Biochemist: Our target is a BrnT family toxin from Hyphomicrobiales, or possibly one domain of it. The site spans several β-strands, neighbouring loops and a bit of helix, and the binder is a nanobody.

The target sequence: MQHKYTWDEPKRVSNIEKHGIDFQDAVEVFSDPDALSFRSSAEHNEDRYLTIGRCNGRVITVVFTWRDEAIRLISARAARKEERQRYGP

The starting nanobody: QVQLVESGGGLVQAGGSLRLSCTASGRISKILIMAWFRQAPGKEREFLATVTWNAGETYYMDSVKGRFTISRDKGKNTVYLQMDSLKPEDTAVYYCTALIGGNGGKLYWGQGTQVTVSS

Predicted starting complex, target first:
Amino acid sequence: MQHKYTWDEPKRVSNIEKHGIDFQDAVEVFSDPDALSFRSSAEHNEDRYLTIGRCNGRVITVVFTWRDEAIRLISARAARKEERQRYGP
Amino acid sequence: QVQLVESGGGLVQAGGSLRLSCTASGRISKILIMAWFRQAPGKEREFLATVTWNAGETYYMDSVKGRFTISRDKGKNTVYLQMDSLKPEDTAVYYCTALIGGNGGKLYWGQGTQVTVSS
């Protein structure tokens, strides 16, 4: 399906500049058999989720939402200390 | 491959209740998140509710909040939608979807189950 993962193109570019991670690569976290997903609850009154998983040997966190029958990527960044602890060794 | 199969749809009178089930089967590596959508005749498919698989965290659209409850049984690879206080406008085909890790991390859809709420 060409729209399984979607994103805003300017956001993909800015995410590379800010975090060094391309959304096209970040979707690899969803292939990680050890990946974990959580609701992104604290600051947002929105339908946002985190998936913590490996991408190119690094543990990263991908933020996404449900939109238009697809997984819409919002950001991808290195996992924070507590997120890595939840992911495990 | 993975299949999602919904069940529990049917005809119910307004004010009644139904419980939908959706079971993932096949080569299941890791379910990450599951959700329910619905599509009424002549309308686009709309998101209703979701649950994160490991943590069990939920979110609901305002139109169903307080009436619908999503839950999951990790041992059965099954998500449920308990629908209470049903209204005729809830009439739709209900679809489950799952983001499942492994095999490139894929988003799967069920074939849908019909819910008809009569007045």
């Amino acid at each position: 399906m060409q729209h399984k993962y979607t994103w805003d193109e300017p956001k993909r570019v800015s995410n590379i500049e800010k975090h060094g991670i391309d959304f096209q690569d970040a979707v690899e976290v969803f292939s990680d058999p050890d990946a974990l997903s959580f609701r992104s609850s604290a600051e947002h009154n929105e339908d946002r989720y985190l998936t913590i998983g490996r991408c190119n040997g690094r543990v990263i966190t991908v933020v996404f939402t449900w939109r238009d029958e697809a997984i819409r990527l919002i950001s991808a960044r290195a996992a924070r200390k507590e997120e890595r602890q939840r992911y495990g060794p | 491959q993975v299949q999602l199969v919904e069940s529990g749809g049917g005809l119910v009178q307004a004010g009644g209740s139904l419980r939908l089930s959706c079971t993932a089967s096949g080569r299941i590596s890791k379910i990450l998140i599951m959700a329910w959508f619905r599509q009424a005749p002549g309308k686009e498919r709309e998101f209703l509710a979701t649950v994160t698989w490991n943590a069990g965290e939920t979110y609901y659209m305002d139109s169903v909040k307080g009436r619908f409850t999503i839950s999951r049984d990790k041992g059965k690879n099954t998500v449920y939608l308990q629908m209470d206080s049903l209204k005729p406008e809830d009439t739709a085909v209900y679809y489950c979807t799952a983001l499942i890790g492994g095999n490139g991390g894929k988003l799967y859809w069920g074939q849908g189950t019909q819910v008809t709420v009569s007045s």

Structural biologist: All the structures and outcomes here come from computation, with no experimental test behind them. Numbering runs sequentially along each chain, without an antibody scheme.

Biochemist: Take arginine in place of Gly105, in the binder's CDR3, where the backbone hydrogen-bonds to target Tyr5 and Ser31. Does the binder hold on any differently?

Structural biologist: Yes, it is predicted to hold less well, and no reliable pose emerges. Those bonds may require a close approach or a backbone shape that glycine allows.

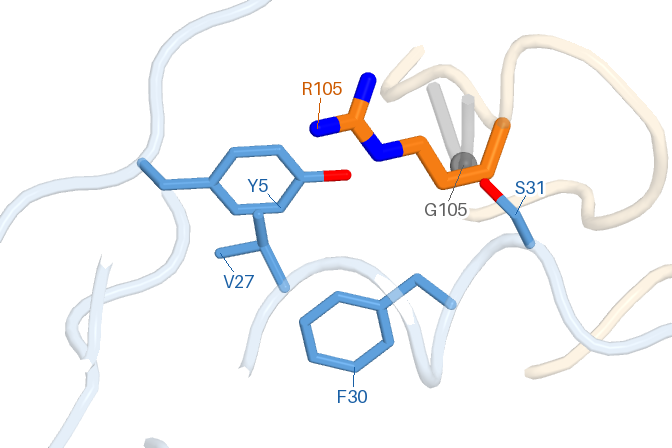
Arginine in place of Gly105, with the old residue gray, the new one orange, and target Tyr5, Phe30 and Ser31 blue. In every panel, a dashed line is a polar contact in that particular model; the description keeps to bonds found in a majority of the models.

Biochemist: Consider arginine in place of Lys30, a CDR1 residue resting against target Ala35. Is the effect on affinity positive, negative or null?

Structural biologist: About null in the prediction, so lysine stays. Arginine hydrogen-bonds to the target backbone at Pro33 and Ala35 and touches Asp34, while binder Thr50 loses its packing against target Trp66. These changes may offset each other.

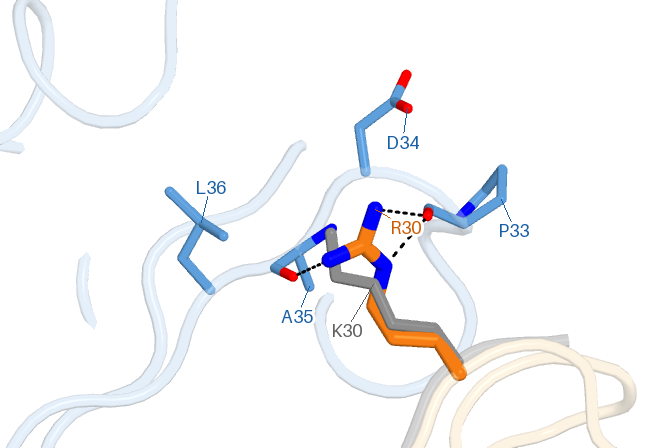
Arginine in place of Lys30, beside target Pro33, Asp34 and Ala35.

Biochemist: Now isoleucine in place of Lys30, with two CDR2 mutations: histidine in place of Thr52 and valine in place of Tyr59. Thr52 contacts target Ser37, Phe38 and Tyr49, and Tyr59 contacts target Arg39, Glu46 and Asp47. What affinity change is expected?

Structural biologist: A large predicted decrease, without a dependable pose. Histidine might crowd the target strand and valine might fall short of tyrosine's partners, but I can't single out a cause.

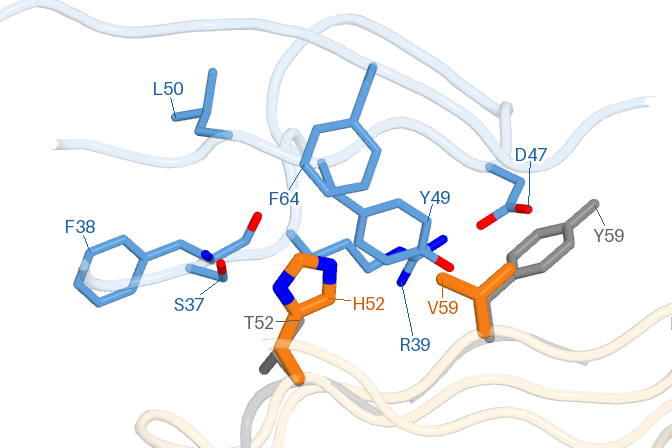
Histidine in place of Thr52 and valine in place of Tyr59, overlaid on the earlier pose near target Phe38, Arg39 and Tyr49.

Biochemist: With leucine in place of Gly105, again beside target Tyr5 and Ser31, how does binding compare with the best design so far?

Structural biologist: It is modelled as worse, and the pose is uncertain. Charged and greasy replacements both suffer, suggesting there is little room for a large side chain.

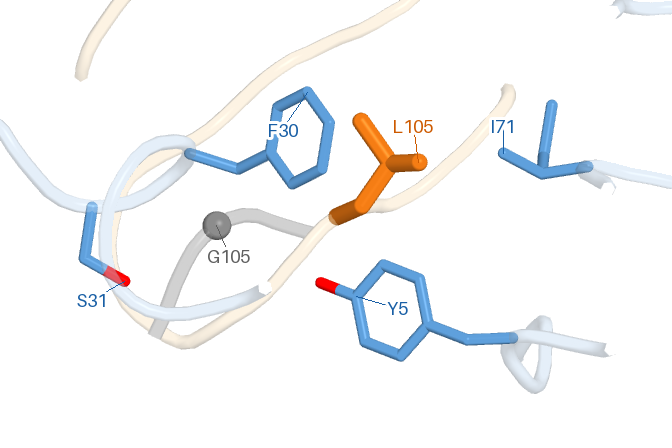
Leucine in place of Gly105, near target Tyr5, Phe30 and Ser31.

Biochemist: In CDR3, Gly104's backbone bonds to target Ser31, and Leu107 lies against target Trp66 and Ile71. Is binding worse with leucine in place of Gly104 and phenylalanine in place of Leu107?

Structural biologist: Yes, predicted to be worse, with no trustworthy contacts to inspect. Lost loop flexibility or added bulk could be responsible.

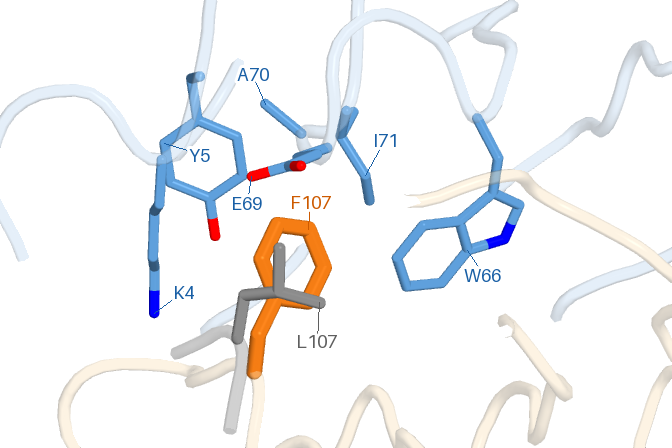
Phenylalanine in place of Leu107, near target Trp66, Ala70 and Ile71.

Biochemist: If we put just tryptophan in place of Thr52, against target Ser37, Phe38 and Tyr49, does the hold change?

Structural biologist: Yes, the computed hold is far weaker, and the binder finds no convincing position. Threonine probably fits a space too tight for a ring, which could apply to the earlier histidine too.

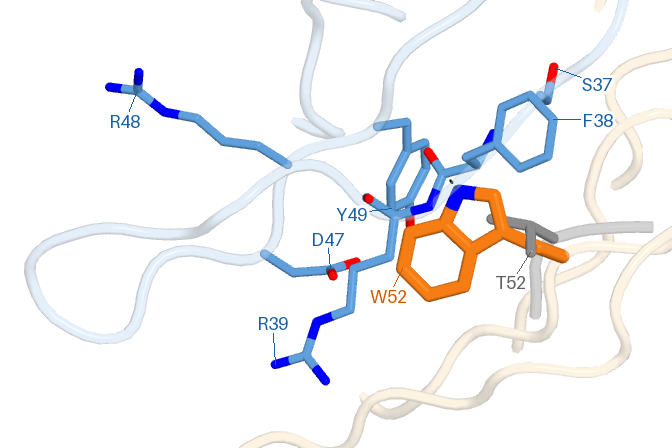
Tryptophan in place of Thr52, near target Ser37, Phe38 and Tyr49.

Biochemist: Another mutant has isoleucine in place of Leu32, tryptophan in place of Gly101 and methionine in place of Leu107. CDR1's Leu32 meets target Phe30 and Ala35, CDR3's Gly101 grazes that phenylalanine, and Leu107 meets target Trp66 and Ile71. Positive, negative or null?

Structural biologist: Strongly negative for predicted affinity. All three new residues are hydrophobic, so shape may be the difficulty, but the pose is too uncertain to tell.

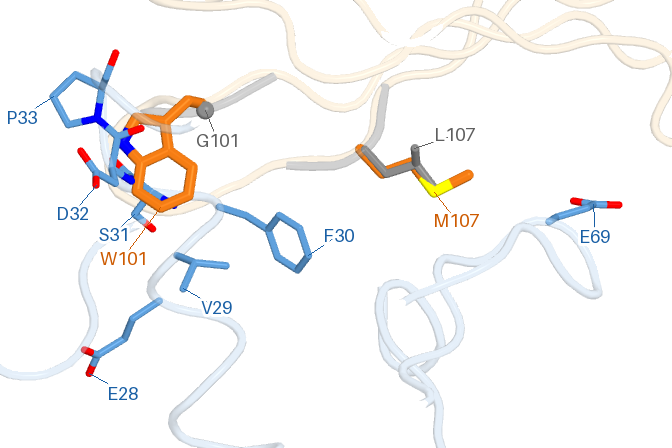
Methionine in place of Leu107 and tryptophan in place of Gly101, overlaid on the earlier pose near target Phe30, Ser31 and Glu69.

Biochemist: What change do you expect from histidine in place of Tyr59, serine in place of Gly102 and tyrosine in place of Leu107? Gly102 shares a backbone hydrogen bond with target Ser31, while Tyr59 lies by target Arg39 and Leu107 by target Trp66.

Structural biologist: None to speak of in computed affinity, so these aren't kept. His59 hydrogen-bonds to target Arg39, and Ser102 still bonds to target Ser31. Tyr107 leaves Trp66, touches target His3, Lys4 and Ile71, and bonds to the Glu69 backbone. However, binder Phe47 loses its packing on target Asp47 and Trp66, and binder Thr50 its bond to Trp66, perhaps cancelling the gains.

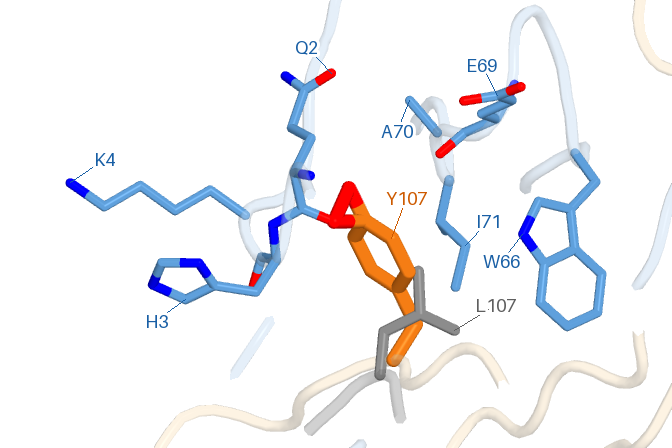
Tyrosine in place of Leu107, among target His3, Lys4, Glu69 and Ile71.

Biochemist: CDR2's Glu57 touches target Arg39 and bonds to its backbone, while Gly101 only skims target Phe30. How does binding compare with aspartate in place of Glu57 and asparagine in place of Gly101?

Structural biologist: It is predicted to be better, and both carry forward. Asp57 keeps glutamate's contacts, while Asn101 meets target Ser31 and hydrogen-bonds to the Asp32 backbone. Binder Lys30 gains a bond to the target's Ala35 backbone, though Gly102 loses its bond to Ser31. Short polar side chains plausibly suit this exposed backbone, but neither mutation is isolated.

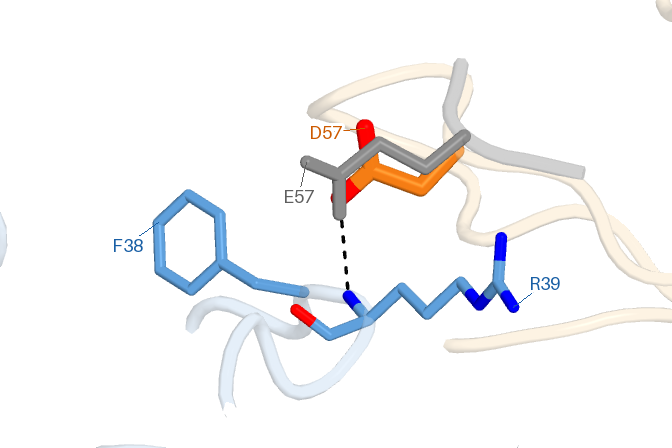
Aspartate in place of Glu57, beside target Phe38 and Arg39.

Biochemist: Take leucine in place of Ile33 and glycine in place of Thr52. CDR1's Ile33 nestles among target Tyr49, Phe64 and Trp66, and Thr52 now touches target Ser37 and Phe38. Is this worse than the best design so far?

Structural biologist: Yes, far worse in predicted binding, with no settled pose. Glycine would remove threonine's packing and loosen CDR2, though this pair alone can't exclude the leucine.

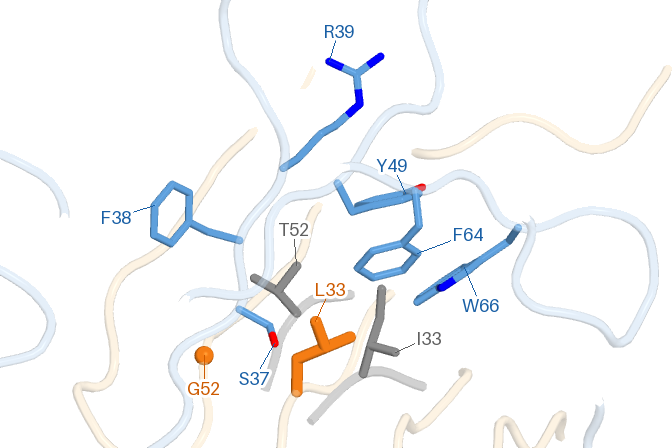
Leucine in place of Ile33 and glycine in place of Thr52, near target Ser37, Phe38, Tyr49 and Trp66.

Biochemist: In CDR2, Ala55 touches target Phe38. Tyr59 now lies against target Glu46, Asp47 and Tyr49 and bonds to the Asn45 backbone. Does the hold differ with histidine in place of Ala55 and glutamine in place of Tyr59?

Structural biologist: Yes, it is expected to weaken greatly, and the binder can't be placed reliably. Crowding at 55 or losing the ring at 59 could explain it.

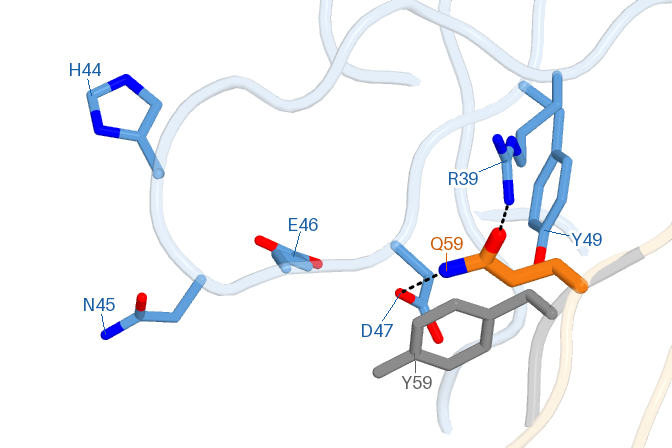
Glutamine in place of Tyr59, near target Asn45, Glu46, Asp47 and Tyr49.

Biochemist: Now isoleucine in place of Ser29, serine in place of Asn54 and isoleucine in place of Thr58. CDR1's Ser29 has no consistent partner; in CDR2, Asn54 touches target Leu36 and Thr58 brushes target Arg39. Is the effect positive, negative or null?

Structural biologist: Strongly positive for modelled affinity, so all three are kept. Ile29 rests on target Pro33, Ser54 keeps Leu36 and hydrogen-bonds to the target's Ser37 backbone, and Ile58 still only brushes Arg39. Binder Leu107 picks up target Ala70 and Ile71. Asn101 shifts its bond to the backbone of target Ser31, while Gly104 loses its own. Covering a nonpolar proline and bonding to the strand may both help, but the credit belongs to the group.

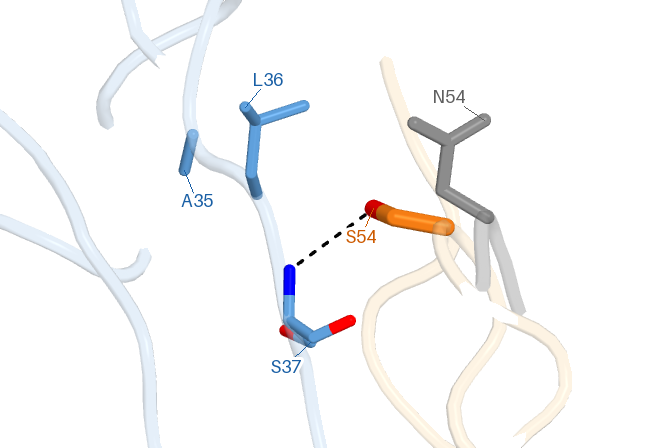
Serine in place of Asn54, beside target Leu36 and Ser37.

Biochemist: What is the expected affinity change for aspartate in place of Lys106, a CDR3 residue that hardly reaches target Tyr5?

Structural biologist: A predicted increase, and it carries forward. Asp106 forms a salt bridge with target Lys4, probably turning a pairing of like charges into an attraction.

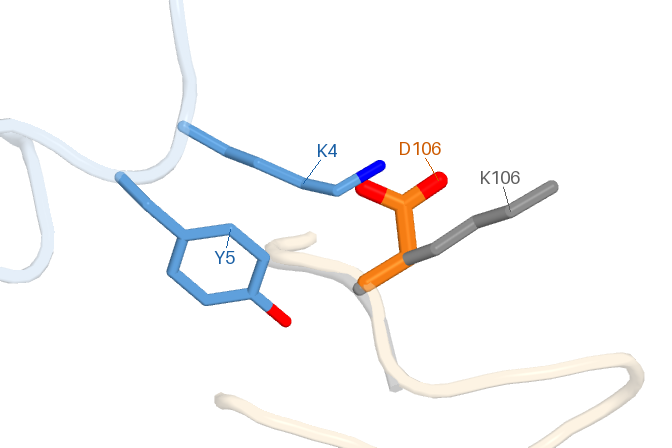
Aspartate in place of Lys106, beside target Lys4 and Tyr5.

Biochemist: Consider methionine in place of Ile33, asparagine in place of Ser54 and alanine in place of Asn101. Ile33 contacts the three target aromatics, and the others bond to the target backbone at Ser37 and Ser31, respectively. How does binding compare?

Structural biologist: It is computed to be worse than the best design so far. Met33 keeps the same partners, but Asn54 and Ala101 make neither bond, and binder Gly105 also loses its bond to target Ser31. Missing hydrogen bonds are a plausible cause, although methionine may contribute.

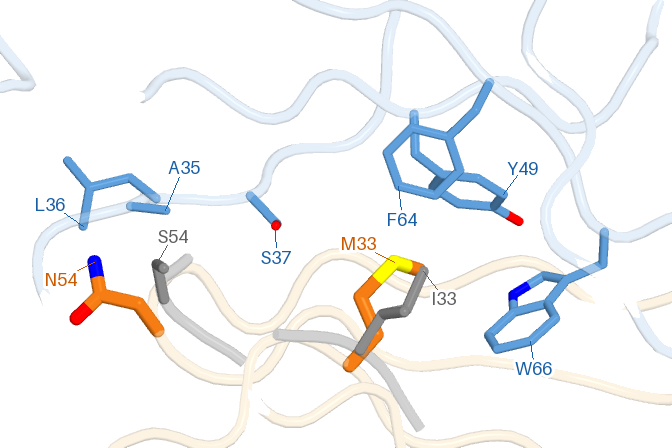
Methionine in place of Ile33 and asparagine in place of Ser54, near target Leu36, Ser37, Tyr49 and Trp66.

Biochemist: Thr97, at the base of CDR3, touches target Trp66. Is binding worse with aspartate in place of Thr97?

Structural biologist: Yes, worse by prediction. Asp97 still touches Trp66, but binder Phe47 and Thr50 lose contact with it. Partly burying a charge beside that ring is probably costly.

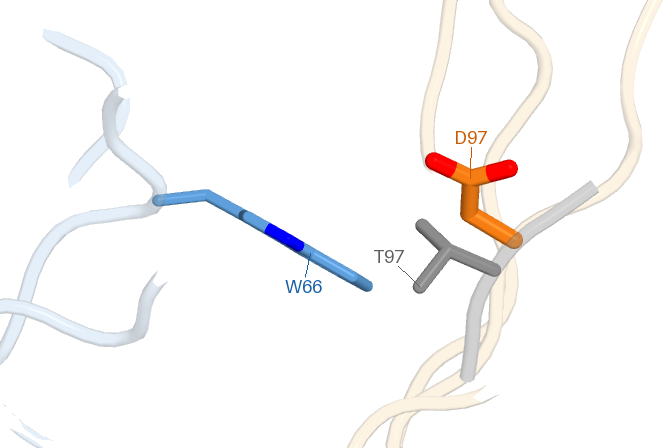
Aspartate in place of Thr97, beside target Trp66.

Biochemist: The binder's own Ala35, in CDR1, also touches target Trp66. With leucine in place of Ala35, does it hold on differently?

Structural biologist: Yes, its predicted hold is much weaker. The binder adopts another pose, with Leu35 against target Ile16. Leucine presumably fits poorly where alanine leaves room for Trp66.

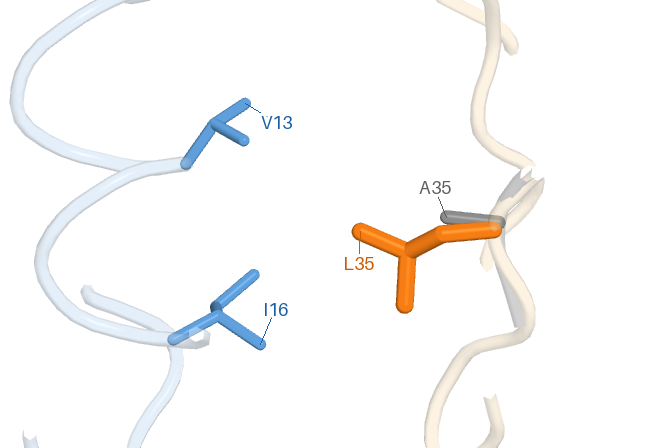
Leucine in place of binder Ala35, near target Val13 and Ile16, with the earlier binder overlaid on the mutant's pose.

Biochemist: And leucine in place of Ile33 by itself, against target Tyr49, Phe64 and Trp66: positive, negative or null?

Structural biologist: Essentially null for computed affinity, so isoleucine stays. Leucine reaches the same three rings, which seem to accept either shape. That points to glycine at 52 as the trouble in the earlier pair, although the surrounding design has since changed.

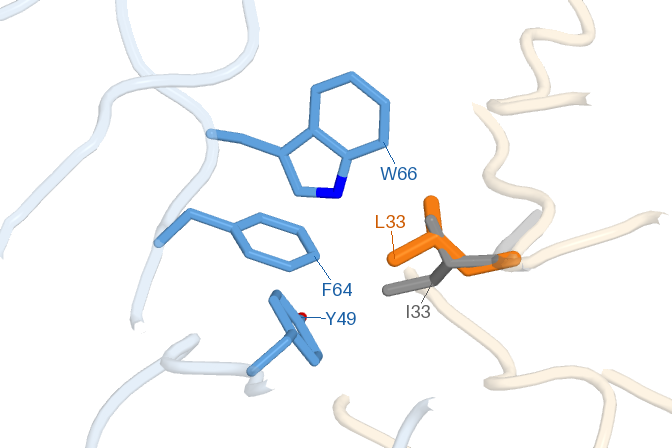
Leucine in place of Ile33, among target Tyr49, Phe64 and Trp66.

Biochemist: What change is expected from tryptophan in place of binder Ala35 and threonine in place of Ile58? The alanine touches target Trp66, and Ile58's backbone now bonds to target Arg39.

Structural biologist: A decrease in predicted affinity. Trp35 contacts target Tyr49, Trp66 and Ile71 and hydrogen-bonds to the tyrosine, while Thr58 only grazes Arg39. Binder Leu32, Ile33 and Arg45 lose packing against target Ala35, Trp66 and Glu69, respectively. The big ring may gain contacts at its neighbours' expense, though the threonine could matter too.

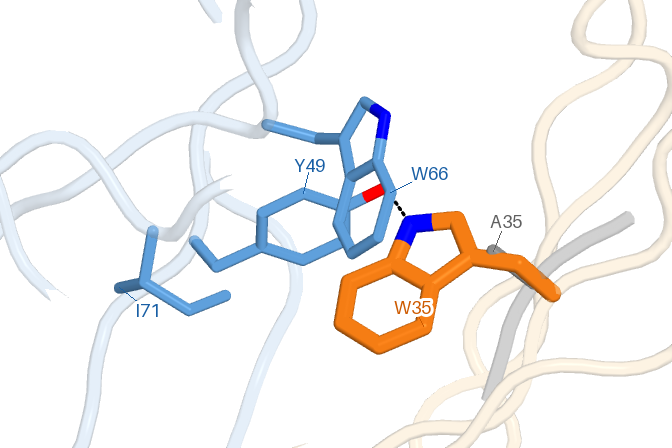
Tryptophan in place of binder Ala35, among target Tyr49, Trp66 and Ile71.

Biochemist: Which design comes out best overall?

Structural biologist: The one carrying Ile29, Ser54, Asp57, Ile58, Asn101 and Asp106. It is predicted to bind far better than the start, with a confidently modelled interface.

Its sequence: QVQLVESGGGLVQAGGSLRLSCTASGRIIKILIMAWFRQAPGKEREFLATVTWSAGDIYYMDSVKGRFTISRDKGKNTVYLQMDSLKPEDTAVYYCTALINGNGGDLYWGQGTQVTVSS

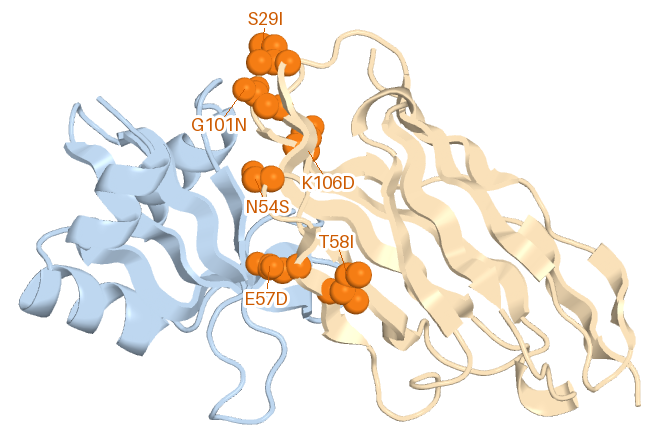
The final complex, with the target pale blue, the binder pale orange and side chains that differ from the start as orange spheres.

Biochemist: So what does this target want from a binder?

Structural biologist: The predictions favor an uncharged cradle for target Trp66, built from binder Ile33, Ala35, Phe37, Phe47, Thr50, Thr97 and Leu107. Position 33 accepts isoleucine or leucine, while 35 does best as alanine. Nearby, binder Leu32 and Leu99 cover target Phe30.

Around that core they favor threonine at 52, glycine at 105, probably a ring at 59, and complementary charges: binder Asp106 against target Lys4, and binder Arg45 against target Glu69. They also favor short polar residues at 54, 57 and 101 that bond to target backbone, and a hydrophobic residue at 29, though that evidence comes from combined mutations.

They argue against large side chains at binder positions 35, 52 and 105, a negative charge at 97, and probably glycine at 52. New contacts appear to bring little when the existing ones around target Trp66 are given up in exchange.